# A minibinder against an L,D-transpeptidase family protein

The target, an L,D-transpeptidase family protein from Hyphomicrobiales: MPVALGPTGIRRAKREGDGATPAGLWHLERLLWRTDHGRRPVTGLPAQRIRPDDGWCDDPADRCYNRPVRLPYAASHEEMWRGDGLYDLVVVLDHNSRPRKAKGGSAVFLHLARPGFKPTAGCIAFRPRDLRRLLKDMKAGTPLKVD

The starting design, a 94-residue minibinder: DDDDYEYPPPFALSVDRDGLIILYEFDTRAEADRARRRLRRRARRRDLRFQDVERRVGGRVRVAFAFRRRRPDRDDPRAVARDLDIARRLLRLR

The site lies where the two ends of the target chain meet. It takes in the N-terminal residues Met1 to Val3, a helical stretch bearing Asp130, Arg133, Leu134 and Asp137, and a strand from Thr142 to Val146, followed by Asp147. All structures and binding changes described here are computational predictions, not laboratory observations.

Every substitution is in the binder. Each mutant is made from, and compared with, the working design, the best so far. At first this is the starting design, which has no reliably predicted placement on the target.

## The binder's first strand and its helix

Phe11→Asp/Arg42→Tyr is predicted to impair binding. It puts a charge in place of an aromatic ring on the first strand and removes a charge from the helix. Neither parent nor mutant docks convincingly, so contacts cannot explain the loss.

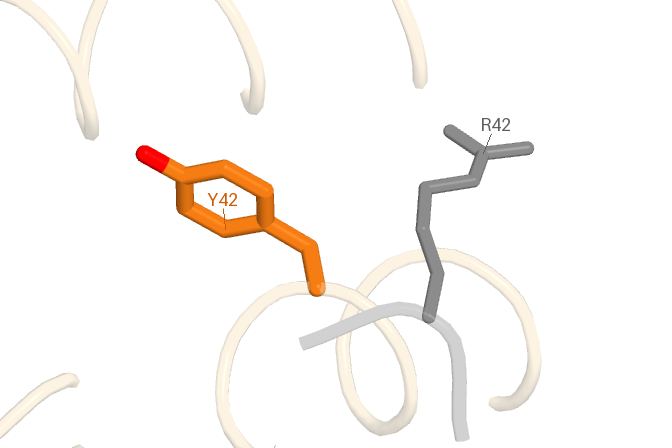
Arg42→Tyr, with the old binder laid onto the new pose and no target residue near enough to draw; in close-ups, old side chains are gray, new ones orange and target residues blue. Dashes in these pictures mark polar contacts in a single prediction; only those that persist from model to model count as bonds in the text.

With Asp3→Trp/Leu13→Ala, predicted affinity decreases. The N-terminal loop gains a bulky ring and the first strand loses most of a hydrophobic side chain, but the placement is still too uncertain to suggest a cause.

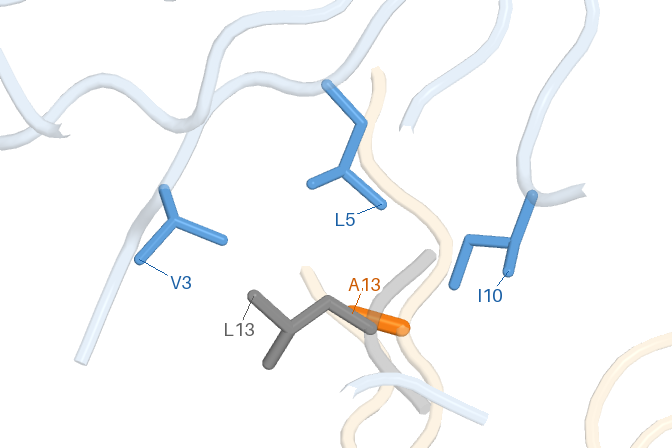
Leu13→Ala, with the old binder superposed on the new pose, and target Val3, Leu5 and Ile10.

Leu13→Asn/Ser14→Asn is predicted to destabilize the complex. Asparagine is generally a poor strand former, which may matter at adjacent strand positions, although there is again no trustworthy pose to consult.

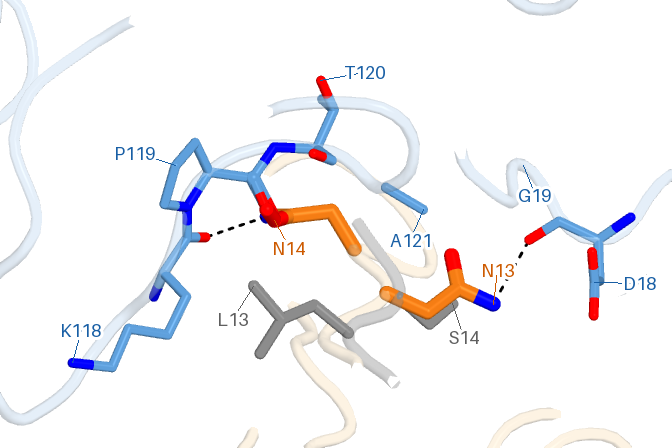
Leu13→Asn/Ser14→Asn, with the old binder superposed on the new pose, and target Asp18, Gly19 and Lys118 to Ala121.

Phe11→Leu/Ser14→Tyr is predicted to improve binding greatly, and a defined pose emerges. Binder Tyr14 lies against target Lys145 and Asp147 and hydrogen-bonds to the latter, while binder Leu11 only grazes target Pro143. Tyrosine suits such a spot, since its ring can cover the aliphatic part of a lysine and its hydroxyl can serve a polar partner. The contacts point to Tyr14, but neither substitution is tested alone. Both enter the working design.

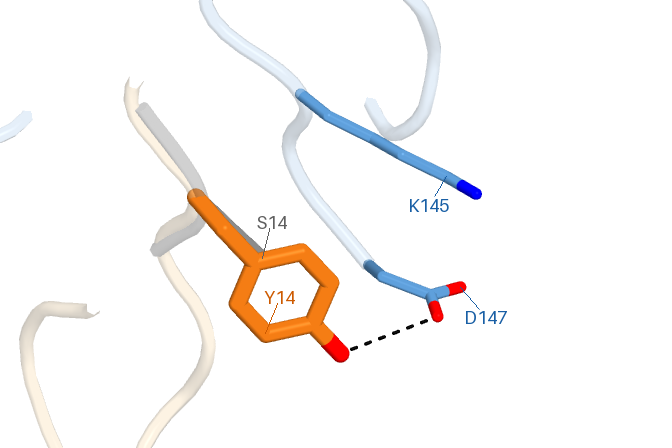
Ser14→Tyr with target Lys145 and Asp147.

## Facing the target's helix

Predicted affinity increases with Pro9→Ser/Arg42→Met. Binder Arg42 packs against target Arg133, bringing like charges together; Met42 keeps that packing without the charge and also reaches target Met1. Binder Ser9 rests on target Lys139, as the proline does. Elsewhere, binder Leu20 gains a backbone hydrogen bond with target Met1, and binder Asp3 loses one to target Lys136. Relief of repulsion is a plausible cause, though unproven in a double mutant. Both substitutions are carried forward.

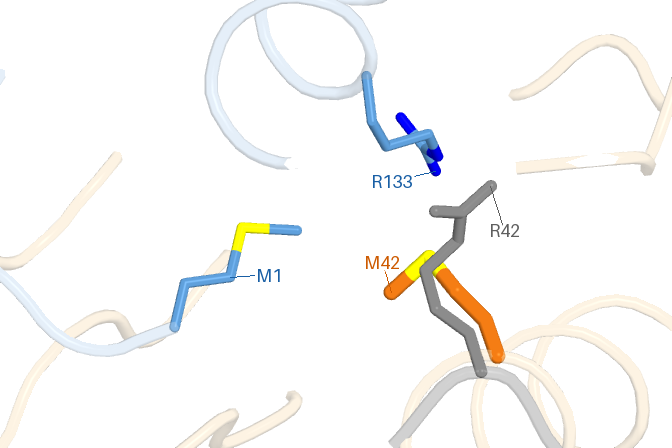
Arg42→Met with target Met1 and Arg133.

Pro10→Ile is predicted to stabilize the complex. The proline packs only against target Asp137, whereas the isoleucine also reaches target Leu134 and makes a backbone hydrogen bond with Asp137. Isoleucine has the amide hydrogen that proline lacks and a branched side chain that suits both a strand and a leucine neighbor, which may explain the gain. The pose also shifts: binder Asp16 and Leu20 meet target Asp147 and Pro2, binder Arg38 comes close to the like-charged target Arg133, and binder Ser9 draws back from target Lys139. This mutant becomes the working design.

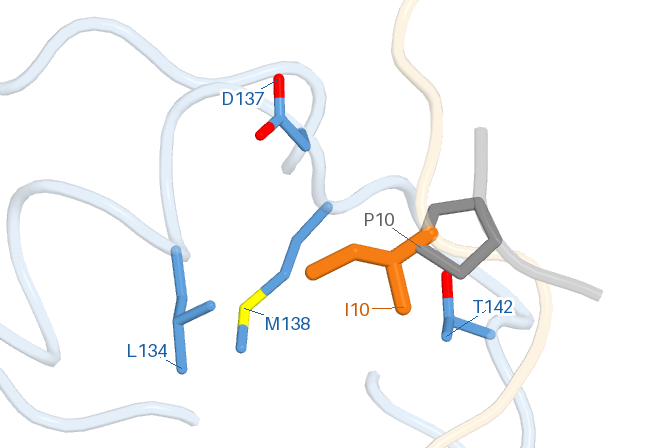
Pro10→Ile with target Leu134, Asp137, Met138 and Thr142.

## Around the target's N-terminus

Leu20→Ala/Arg69→Leu is predicted to weaken binding. Binder Leu20 covers target Pro2, while Ala20 offers only a backbone hydrogen bond with target Met1. Binder position 69 moves from Met1 to Pro2, and binder Leu48 loses its contact with Met1. Thinner packing around the target's terminus may be responsible, but the two effects cannot be separated.

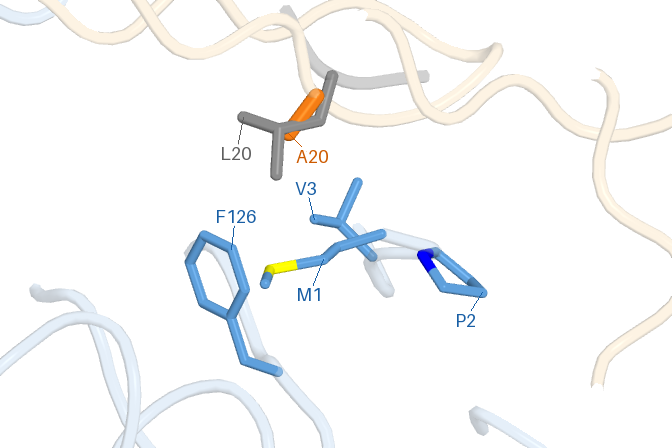
Leu20→Ala with target Met1, Pro2, Val3 and Phe126.

For Arg17→Tyr/Phe67→Tyr, predicted affinity falls. Either residue at binder position 17 merely brushes target Met1, Leu5 and Ile10, and either ring at binder position 67 sits on target Pro2. These unchanged contacts leave the decline unexplained.

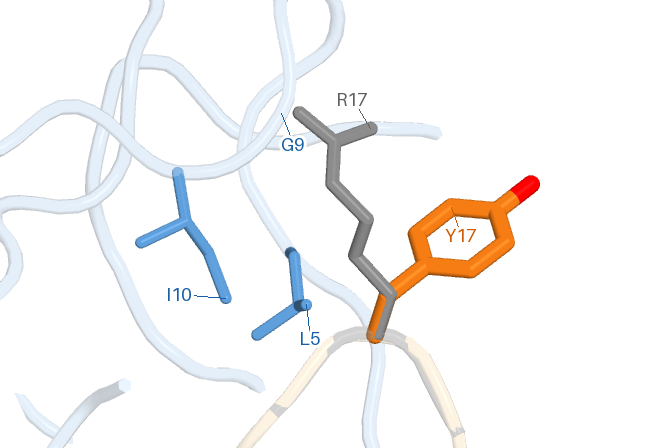
Arg17→Tyr with target Leu5, Gly9 and Ile10.

## The binder's strands near target Leu134 and Asp137

Ser9→Pro/Leu23→Ala leaves predicted affinity about the same. The restored proline packs against target Lys139, which the serine hardly reaches in the current pose, and binder position 23 has no lasting target contact with either side chain. The tolerance of proline fits the idea that Met42 supplied the earlier gain, although the background now differs. The working design is retained.

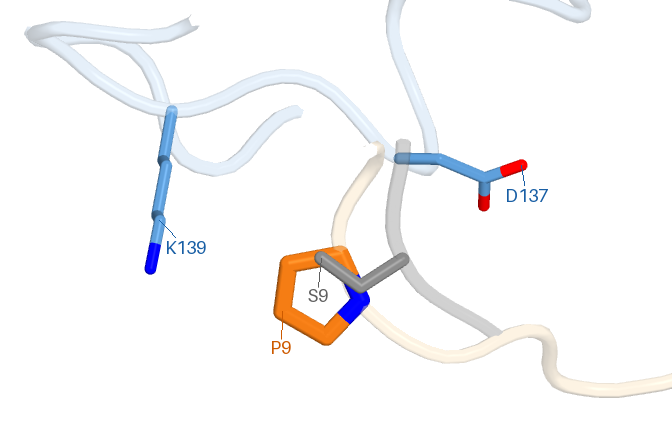
Ser9→Pro with target Asp137 and Lys139.

Ile10→Leu/Phe67→Thr is predicted to have little effect on binding. Binder Leu10 still packs against target Asp137, but exchanges Leu134 and the backbone hydrogen bond for contacts with target Met138 and Thr142. Binder Thr67 gives up the ring's contact with target Pro2 and hydrogen-bonds to the backbone of target Met1. Gains and losses may cancel, and neither substitution is adopted.

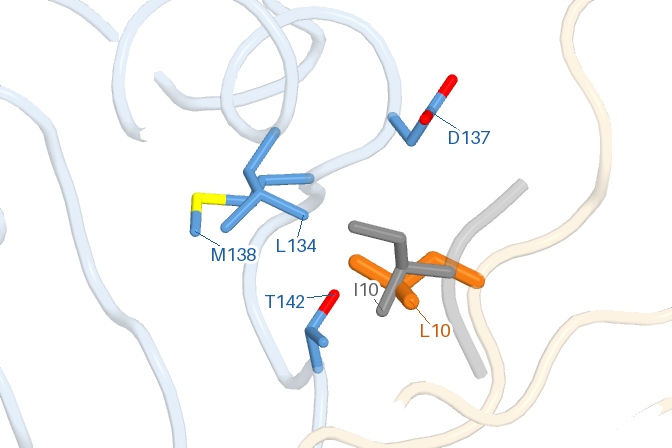
Ile10→Leu with target Leu134, Asp137, Met138 and Thr142.

Predicted affinity is essentially unchanged by Ile22→Val. Binder Ile22, on the second strand, packs against target Leu134, which the shorter valine only just reaches. Valine remains hydrophobic and β-branched, and that appears to suffice. The working design keeps isoleucine.

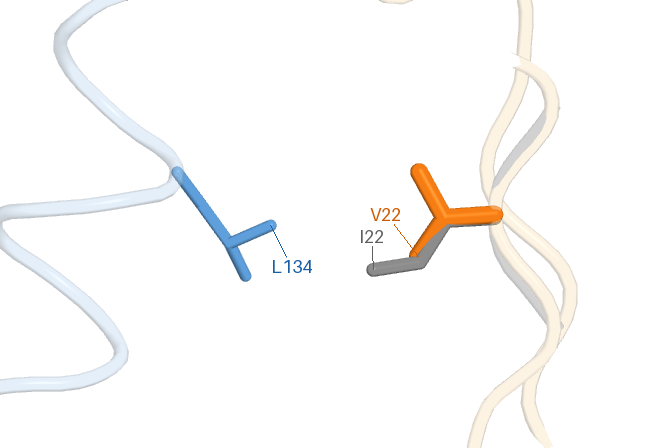
Ile22→Val with target Leu134.

Ile22→Gly is predicted to destabilize the complex severely. Glycine makes no steady contact with the target, the pose shifts, and binder Ile10 also parts from target Leu134. Since valine is tolerated with little contact, the likely cause goes beyond one lost interaction: glycine may leave a cavity and loosen the binder's sheet.

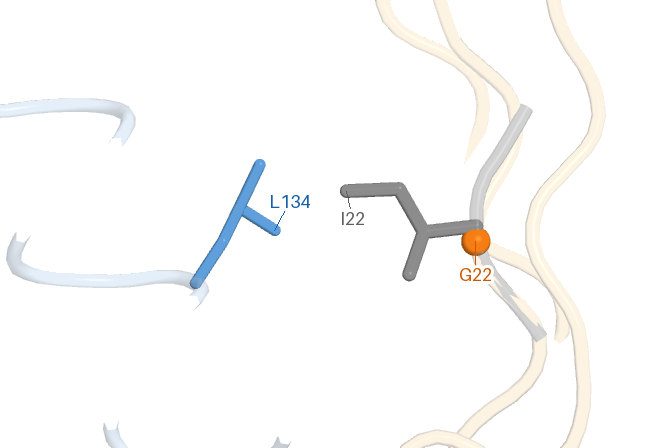
Ile22→Gly with target Leu134.

With Ser9→Asn/Ile22→Phe, predicted affinity decreases sharply. Binder Asn9, like the serine, scarcely meets target Asp137 and Lys139. Binder Phe22 keeps contact with target Leu134 and adds Met1, but binder Ile10 loses Leu134. The ring may be too bulky for this space, although a contribution from Asn9 cannot be excluded.

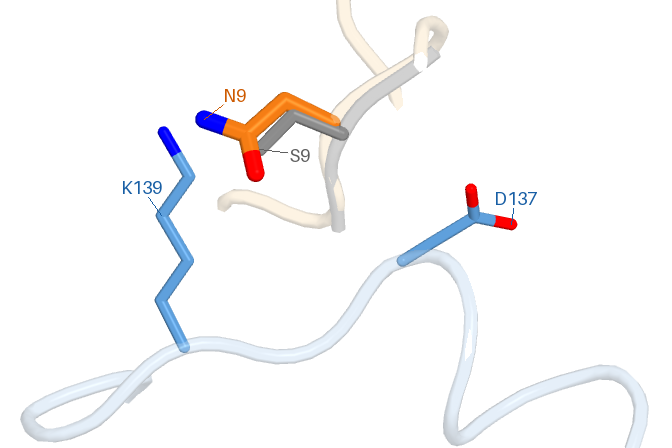
Ser9→Asn with target Asp137 and Lys139.

## The binder's helix and loops

Arg46→Lys/Leu48→Phe is predicted to leave the stability of the complex much as it is. Binder Arg46 forms a salt bridge with target Asp130 but also lies against the like-charged target Arg127; Lys46 holds neither contact. Binder Phe48 retains target Pro2 but loses Met1. Attraction and repulsion at position 46 may roughly balance, or new contacts from binder Tyr5 and Tyr7 may compensate. The pair is not carried forward.

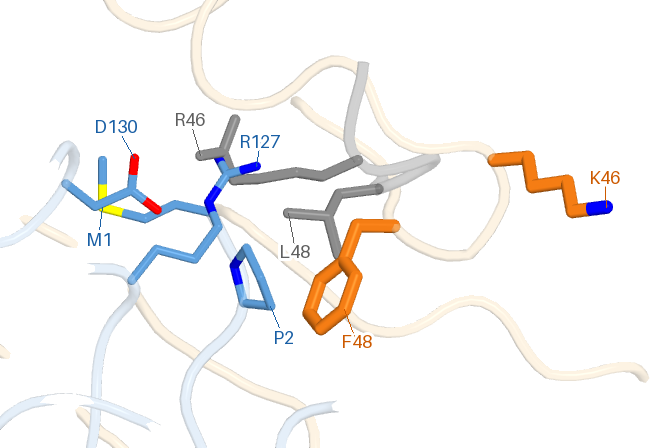
Arg46→Lys/Leu48→Phe with target Met1, Pro2, Arg127 and Asp130.

Asp18→Glu makes no appreciable difference to predicted affinity. Both acids, in a binder loop, only skim target Met1, so the extra methylene seems to find nothing to engage. The working design stands.

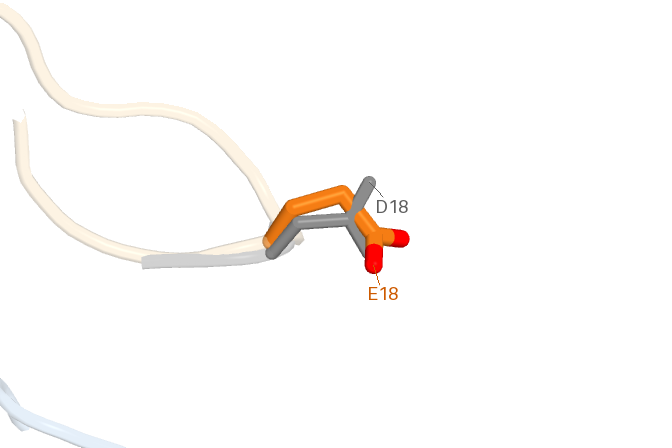
Asp18→Glu, with no target residue near enough to draw.

## What the target asks of a binder

The best design overall carries Pro9→Ser/Pro10→Ile/Phe11→Leu/Ser14→Tyr/Arg42→Met. It is predicted to bind far better than the starting design, through a confidently modelled interface.

Its sequence: DDDDYEYPSILALYVDRDGLIILYEFDTRAEADRARRRLRRMARRRDLRFQDVERRVGGRVRVAFAFRRRRPDRDDPRAVARDLDIARRLLRLR

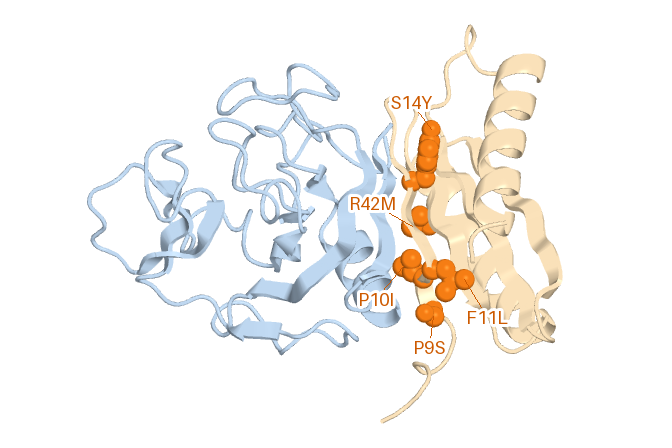
The final complex, with the target pale blue, the binder pale orange and side chains that differ from the start as orange spheres.

The predictions favor a binder that pairs with the target's C-terminal strand. Binder Leu13 and Val15 make backbone hydrogen bonds along target Pro143, Lys145 and Asp147, with Leu13 resting on target Leu144. Tyrosine at binder position 14 adds packing and a hydrogen bond at the end of that strand.

On the target's helix, they favor medium-sized aliphatic side chains around Leu134: isoleucine or perhaps leucine at binder position 10, and isoleucine or valine at 22. Binder Tyr24 hydrogen-bonds to target Asp137, though it is never varied. Near target Arg133, methionine appears preferable to arginine at binder position 42. Binder Leu20, Leu48 and Phe67 provide nonpolar cover for target Pro2, with some room for rearrangement, while the salt bridge to target Asp130 seems dispensable.

The predictions argue most directly against proline at binder position 10 and glycine at 22. With less certainty, because the evidence comes from double mutants, they also disfavor a large ring at 22 and trimming Leu13 or Leu20 to alanine.